Mutations in a minibinder against a bacterial isochorismatase hydrolase

The target was a bacterial isochorismatase hydrolase, or possibly one domain of it. The site was a helical surface bordered by loops, mixing prolines and aliphatic side chains with polar and acidic ones.

Target sequence: MTKTALIIVDMQNDFVLPNAPHCIEGAVPIIPNIQKVLYTFREKLLPVFHVYREYRADGSDIEKTRLDDFLGGTKYCVPRTKGCEIIDGLSPMDGEYRIVKNRFSGFMNTELDFILRRLKIERIVVCGIQYPNCIRATIYDGIALGYDVTLVTDATAAQTEEIAQANIMDIRNIGVECISTELLIEQA

Starting design, a 63-residue minibinder: SLSEEEREFFLALSKKLIKAFKKKGNSDKEELIEYAKEVGRFLFLNNPEQYDAFIEFFKKFIQ

Backbone model:
């Protein structure tokens, strides 16, 4: 009876595909697990939120610390580019929510909290990329905003396993339920 | 025949899949191929010719 929503973070071509300029090393291997979680939520008609990053091509809305690399290198997550799109295997369906962000947290300056409150969501289930950045910031904001938060540990990735484990430790310590894809599916 | 860009993409993808599979403690070649098919179905969902080319590439790569 706990009203639950799925939050999938940053599973975009520019972060996931091999050869992408900002590929997260662990992203490809977790795709099957994210799909299992997504399928479960769709089958149960539970809300799904696709949280993803967009940056204007002129760099006007990117974080200050990323601006020089963005303007001086390959631009990424630019709206209406293939790189900005969510990977084909996780494409949003009609009735699912698209939350566009230009910061680490999915909550910062977005409509995510507003929509979750409107739907009376009590619990968010978080997966995607990357543990030390968008995943971490979104989870910490979720806890601070009073949500029950579940992290799906093998449907979430970082550049290295060491980074993933360090973040799992910190996230568990603030009261987040950290469980596998298989255990999440069993609970549903 | 694969373009240079496609070959580089498939090579990068293959290396990632093998590394991830070995972390699971599994060295079964047939299970590795099935893992690659699973990931490939999602990555190449709308491009079946590229999927087939990738699986052919992957099988040769792990020989």

The binder's first helix lay against target L17, P18, N19, E25, V28 and P29. Its second helix covered target I31, P32 and Q35 and reached G89, and the loop after it met target D88. Below, mutations always refer to the binder, and target residues are labelled as such. All structures and effects were computed by comparing modelled interfaces, and none was measured.

F9M replaced a first-helix phenylalanine that rested on target L17, P18 and N19. The variant was predicted to bind far less avidly than the running best, then the starting design. It could not be placed reliably, perhaps because a flexible methionine lacks the flat face that a ring offers to proline.

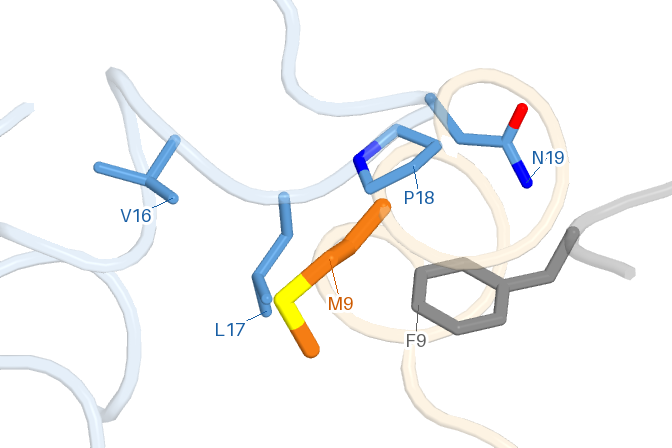
F9M overlaid on the earlier pose near target L17, P18 and N19, with the old side chain gray, the new one orange and target residues blue. Here and below, any dashes link polar atoms that lie close in one sampled model; the description keeps to bonds found in a majority of the models.

A20L enlarged a first-helix alanine that sat against target P29. Of the two, the running best and the variant, the running best was the better predicted binder by a wide margin. No dependable pose emerged, suggesting too little room for leucine.

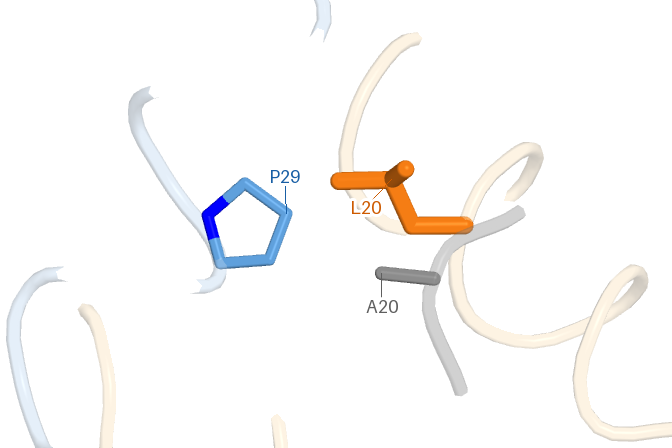
A20L beside target P29.

L17E put a charge in place of a first-helix leucine that only grazed target V28. The modelled result was much weaker binding. The complex became uncertain, possibly because the leucine supported the binder's own core, or because a carboxylate suited these nonpolar surroundings poorly.

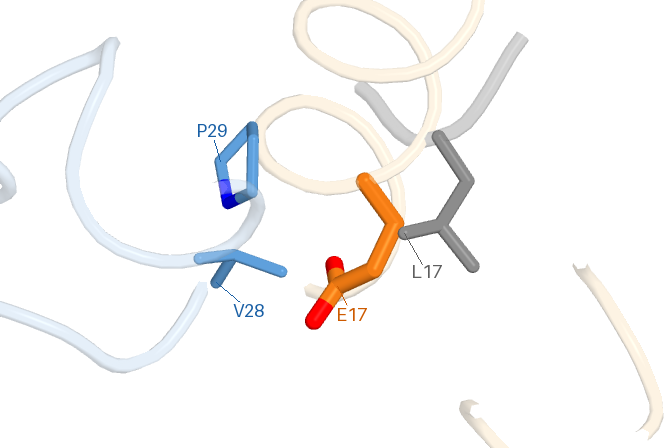
L17E overlaid on the earlier pose near target V28 and P29.

A12G removed a first-helix methyl group that brushed target P18 and N19. Introduced into the running best, it produced a predicted loss in binding. No firm placement was found, and glycine may have loosened the helix carrying F9 and L13.

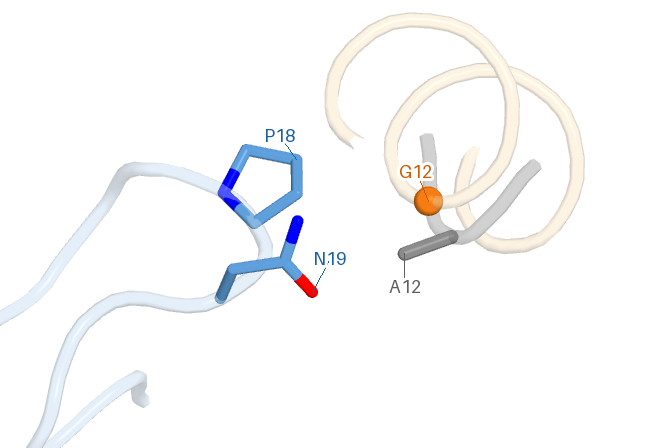
A12G near target P18 and N19.

F9L exchanged the ring on target L17, P18 and N19 for a branched aliphatic group. The variant was expected to bind far less avidly than the running best. Its position was unresolved, implying that hydrophobicity alone was insufficient here.

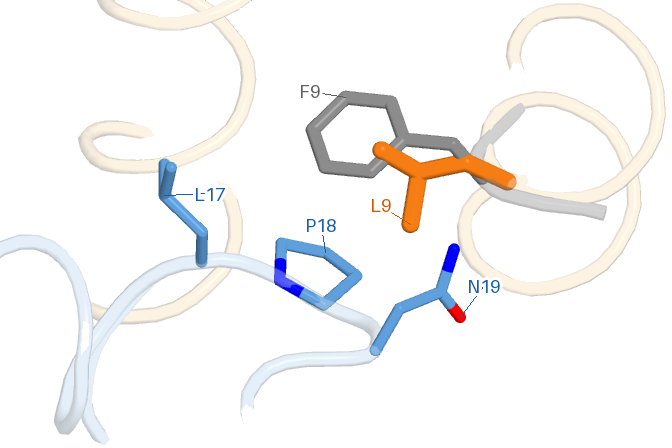
F9L overlaid on the earlier pose near target L17, P18 and N19.

L45I altered the loop residue that lay against target D88. Of the two designs, the variant was the better predicted binder, and it became the running best. I45 still met target D88, while L13 lost its contact with target V28, so the contacts did not explain the gain.

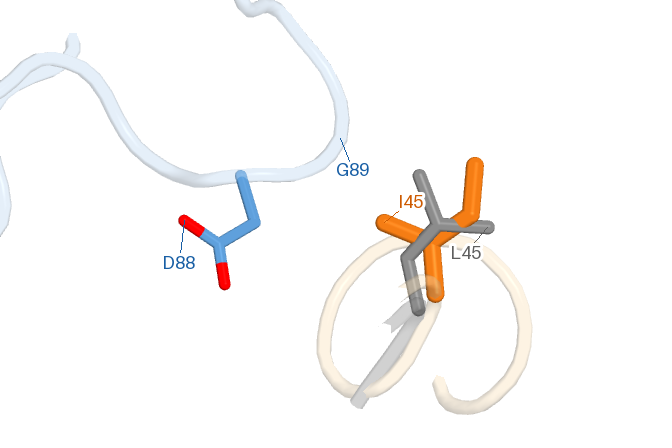
L45I beside target D88 and G89.

F9Y added a hydroxyl to the ring, which now rested on target L17 and P18. It produced much weaker computed binding. The pose was unreliable, possibly because the hydroxyl crowded the site or was buried without a partner.

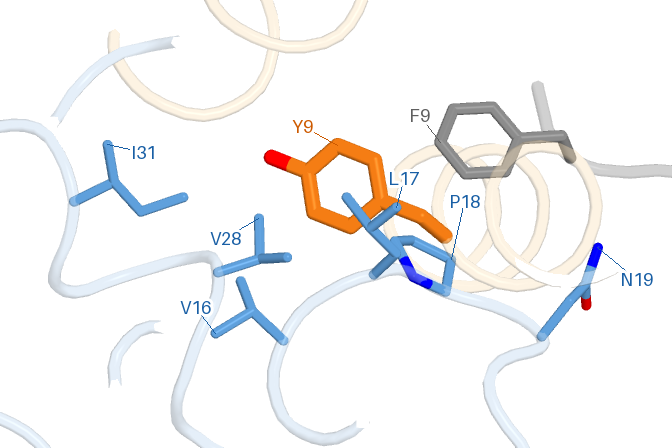
F9Y overlaid on the earlier pose near target L17, P18, N19, V28 and I31.

E38A shortened a second-helix glutamate that leaned on target P32. In the running best, it caused a large predicted loss in binding. A38 still reached that proline, but the backbone hydrogen bond between F42 and target G89 disappeared. The longer side chain may have helped hold the helix in register.

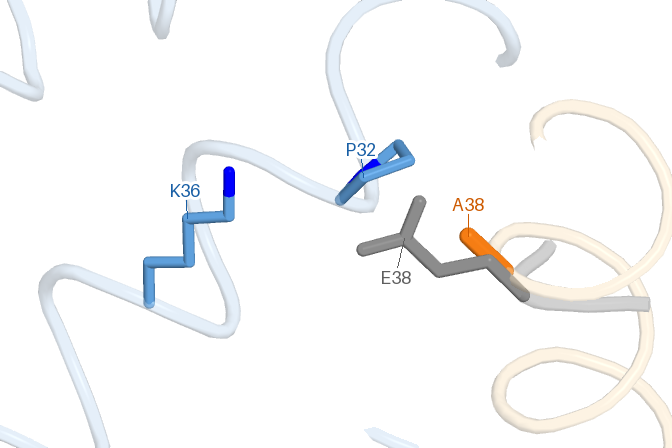
E38A near target P32 and K36.

F9L was next tested alongside I45, again removing the ring from target L17 and P18. The variant was predicted to bind less avidly than the running best. This time it had a defined pose, with L9 on target P18 and N19 but off target L17. A12 gained contact with target P18, L13 with target V28, and K16 hydrogen-bonded to the backbone of target E25. These additions apparently did not make up for the ring.

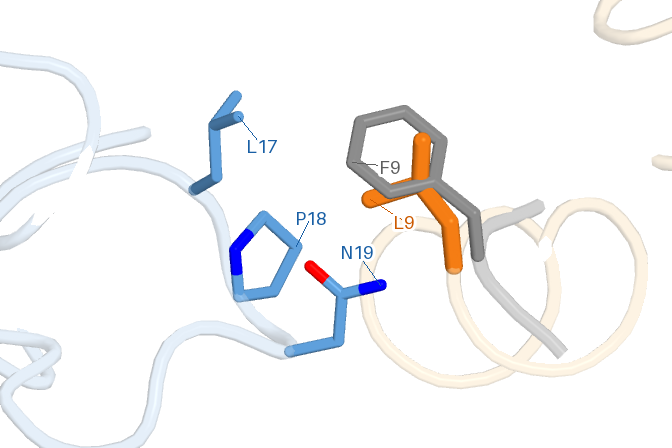
F9L near target L17, P18 and N19.

I45G stripped away the loop side chain that lay on target D88. Of the two designs, the running best was by far the better predicted binder. The variant had no trustworthy placement, plausibly because glycine both removed packing and made the loop more flexible.

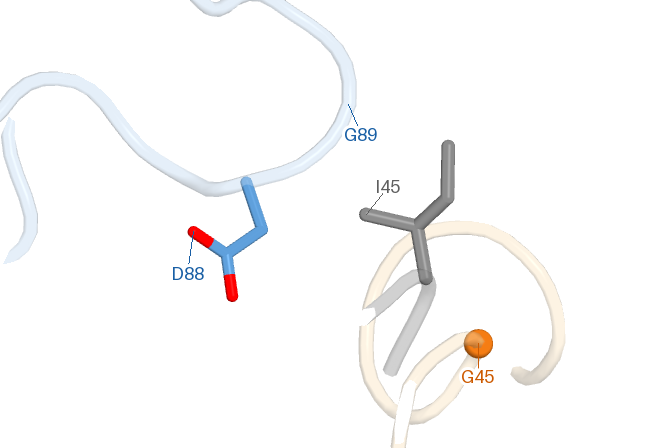
I45G beside target D88 and G89.

N46Y replaced the neighbouring loop asparagine, which hydrogen-bonded to target D88. The modelled outcome was much weaker binding. No convincing complex formed, and the bulky ring was probably unable to reproduce that short polar contact.

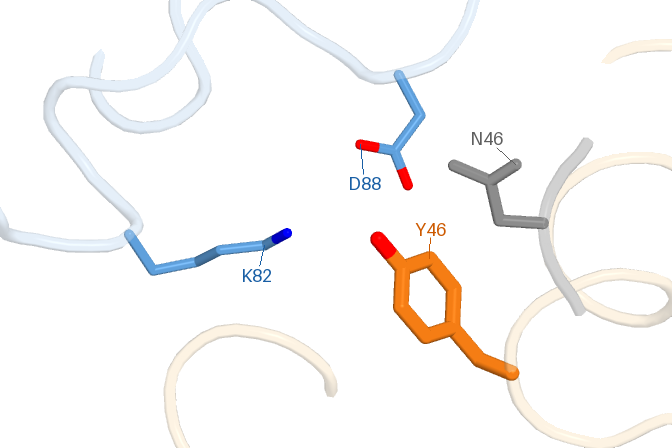
N46Y overlaid on the earlier pose near target K82 and D88.

A12T+L13F+F42A+N46P changed four positions. A12 had skimmed target P18 and N19, L13 had rested on target P18, and N46 had bonded to target D88. F42 had covered target I31, P32 and Q35 and made the backbone bond to target G89. Together, the mutations produced a large predicted loss in binding. The pose was undetermined and no single cause could be assigned, although alanine removed a broad packing surface and proline could not donate a hydrogen bond.

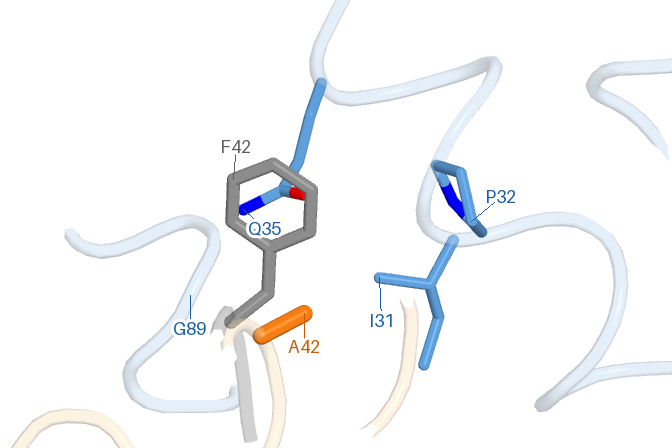
F42A, one of the four mutations, near target I31, P32, Q35 and G89.

S27A+Y35F+F42I combined a loop position with no steady target contact and two second-helix positions. Y35 had hydrogen-bonded to the backbone of target P29, and F42 had spanned target I31, P32 and Q35. The variant was predicted to bind far more avidly and became the running best. F35 now packed against target P29, while I42 kept the old contacts and backbone bond and added packing on target G89. L13 regained target V28, and A27 stayed out of the interface. Closer nonpolar fit was a plausible reason, but the individual contributions could not be separated.

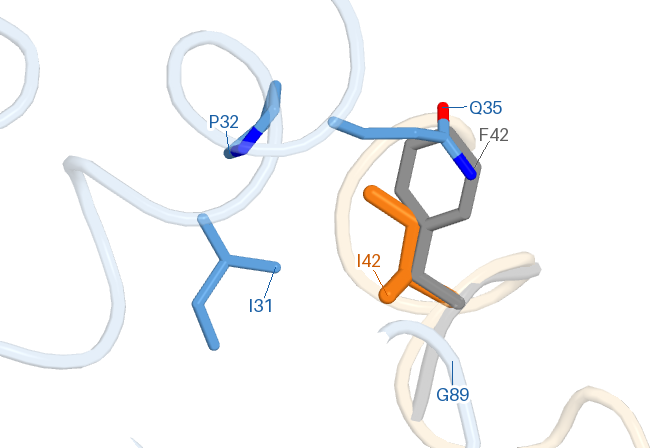
F42I, one of the three mutations, near target I31, P32, Q35 and G89.

E8D+I45N+N46Q altered a first-helix glutamate that grazed target N19 and the two loop residues that packed on and hydrogen-bonded to target D88. Of the two designs, the running best was the better predicted binder. D8 remained marginal, N45 touched target D88 and G89, and Q46 made only faint contact with target D88. The lost hydrogen bond or the greater polarity at position 45 may have contributed.

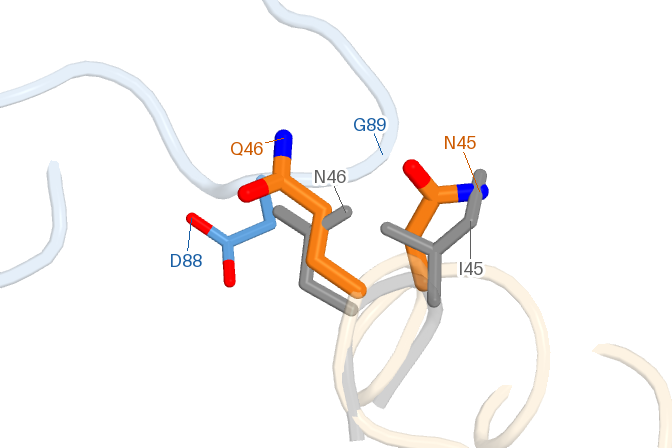
I45N+N46Q beside target D88 and G89.

K16I+N46K+Q50R+D52E changed two interface residues and two third-helix residues with no steady target contact. K16 had lain on target P18 and V28 and formed a salt bridge with target E25, while N46 had hydrogen-bonded to target D88. The set produced tighter computed binding and was carried forward. I16 packed on target P18, E25 and P29, K46 packed and formed a salt bridge with target D88, and R50 and E52 remained uninvolved. Nonpolar packing between the prolines and a charge opposite the aspartate could both have helped, though neither was isolated.

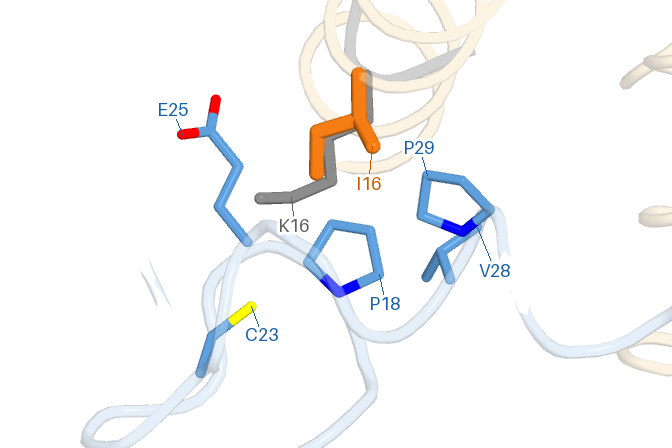
K16I, one of the four mutations, near target P18, E25, V28 and P29.

K37E reversed the charge of a second-helix residue with no steady target contact. Introduced into the running best, it produced no net change in predicted binding and was not retained. E37 likewise did not engage the target, which probably explained the indifference.

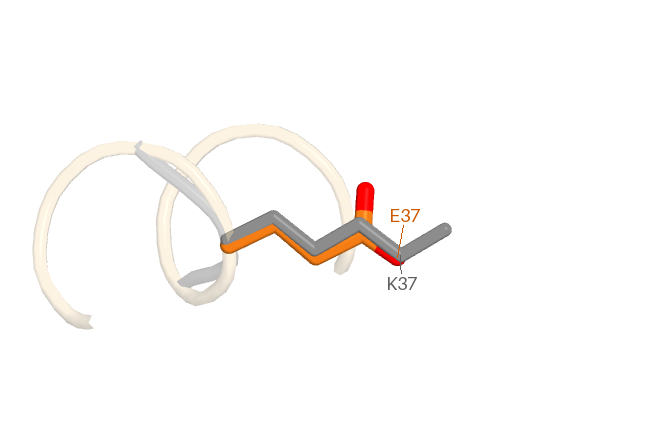
K37E, with no target residue close enough to be drawn.

E8D+F35L+I42V+L43M altered E8, whose backbone now hydrogen-bonded to target N19, and three second-helix residues. F35 had rested on target P29, I42 on target I31, P32, Q35 and G89, and L43 on target I31. The variant was expected to bind less avidly than the running best. D8 and L35 only grazed their partners, V42 lost target P32 and the backbone bond to target G89, and M43 kept target I31. Target V28 gained contacts from I16, L17 and V39 but lost L13, and I16 left target P29. Smaller side chains may have filled the site less well, though no single mutation could be blamed.

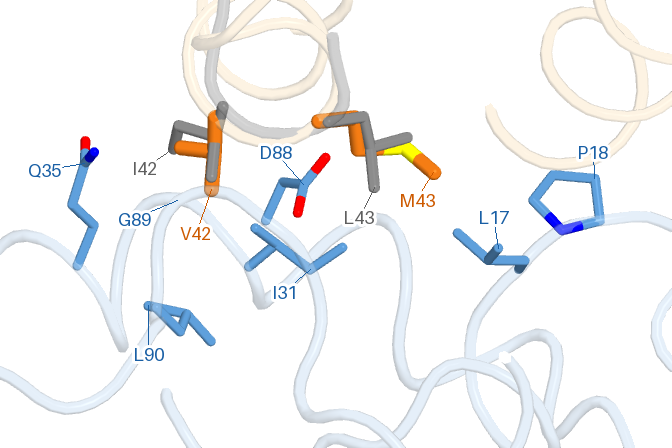
I42V+L43M near target I31, Q35, D88 and G89.

The best design overall carried L45I, S27A+Y35F+F42I and K16I+N46K+Q50R+D52E. It was predicted to bind far better than the starting design, and its interface was modelled with confidence.

Final sequence: SLSEEEREFFLALSKILIKAFKKKGNADKEELIEFAKEVGRILFIKNPERYEAFIEFFKKFIQ

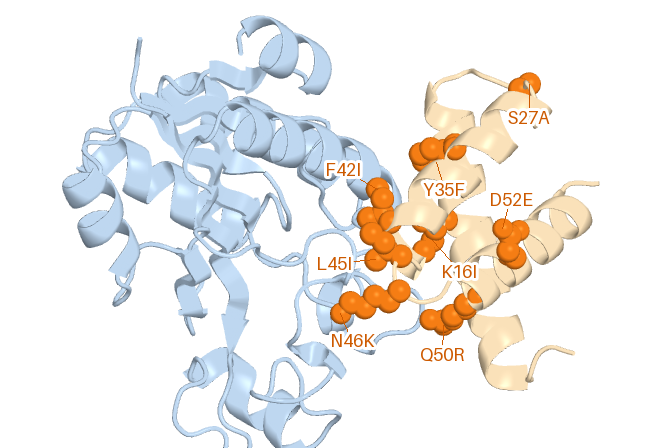
The final complex, with the target pale blue, the binder pale orange and side chains that differ from the start as orange spheres.

The predictions favored a closely fitted nonpolar face over the target's prolines, with charges at its edges. On the first helix, they favored phenylalanine at position 9 against target L17 and P18, and alanine at positions 12 and 20. In the final model, L13 and I16 extended this packing to target V28 and P29, K19 paired with target E25, and the E8 backbone bonded to target N19. On the second helix, the favored arrangement placed F35 on target P29, E38 and V39 on target P32, and I42 and L43 on target I31, with the backbone of position 42 bonded to target G89. Opposite target D88, it had isoleucine at position 45 and lysine at position 46. Support for I16, F35, I42 and K46 came only from combined mutations. The predictions disfavored methionine, leucine or tyrosine at position 9, glycine at 12 or 45, glutamate at 17, leucine at 20, alanine at 38 and tyrosine at 46.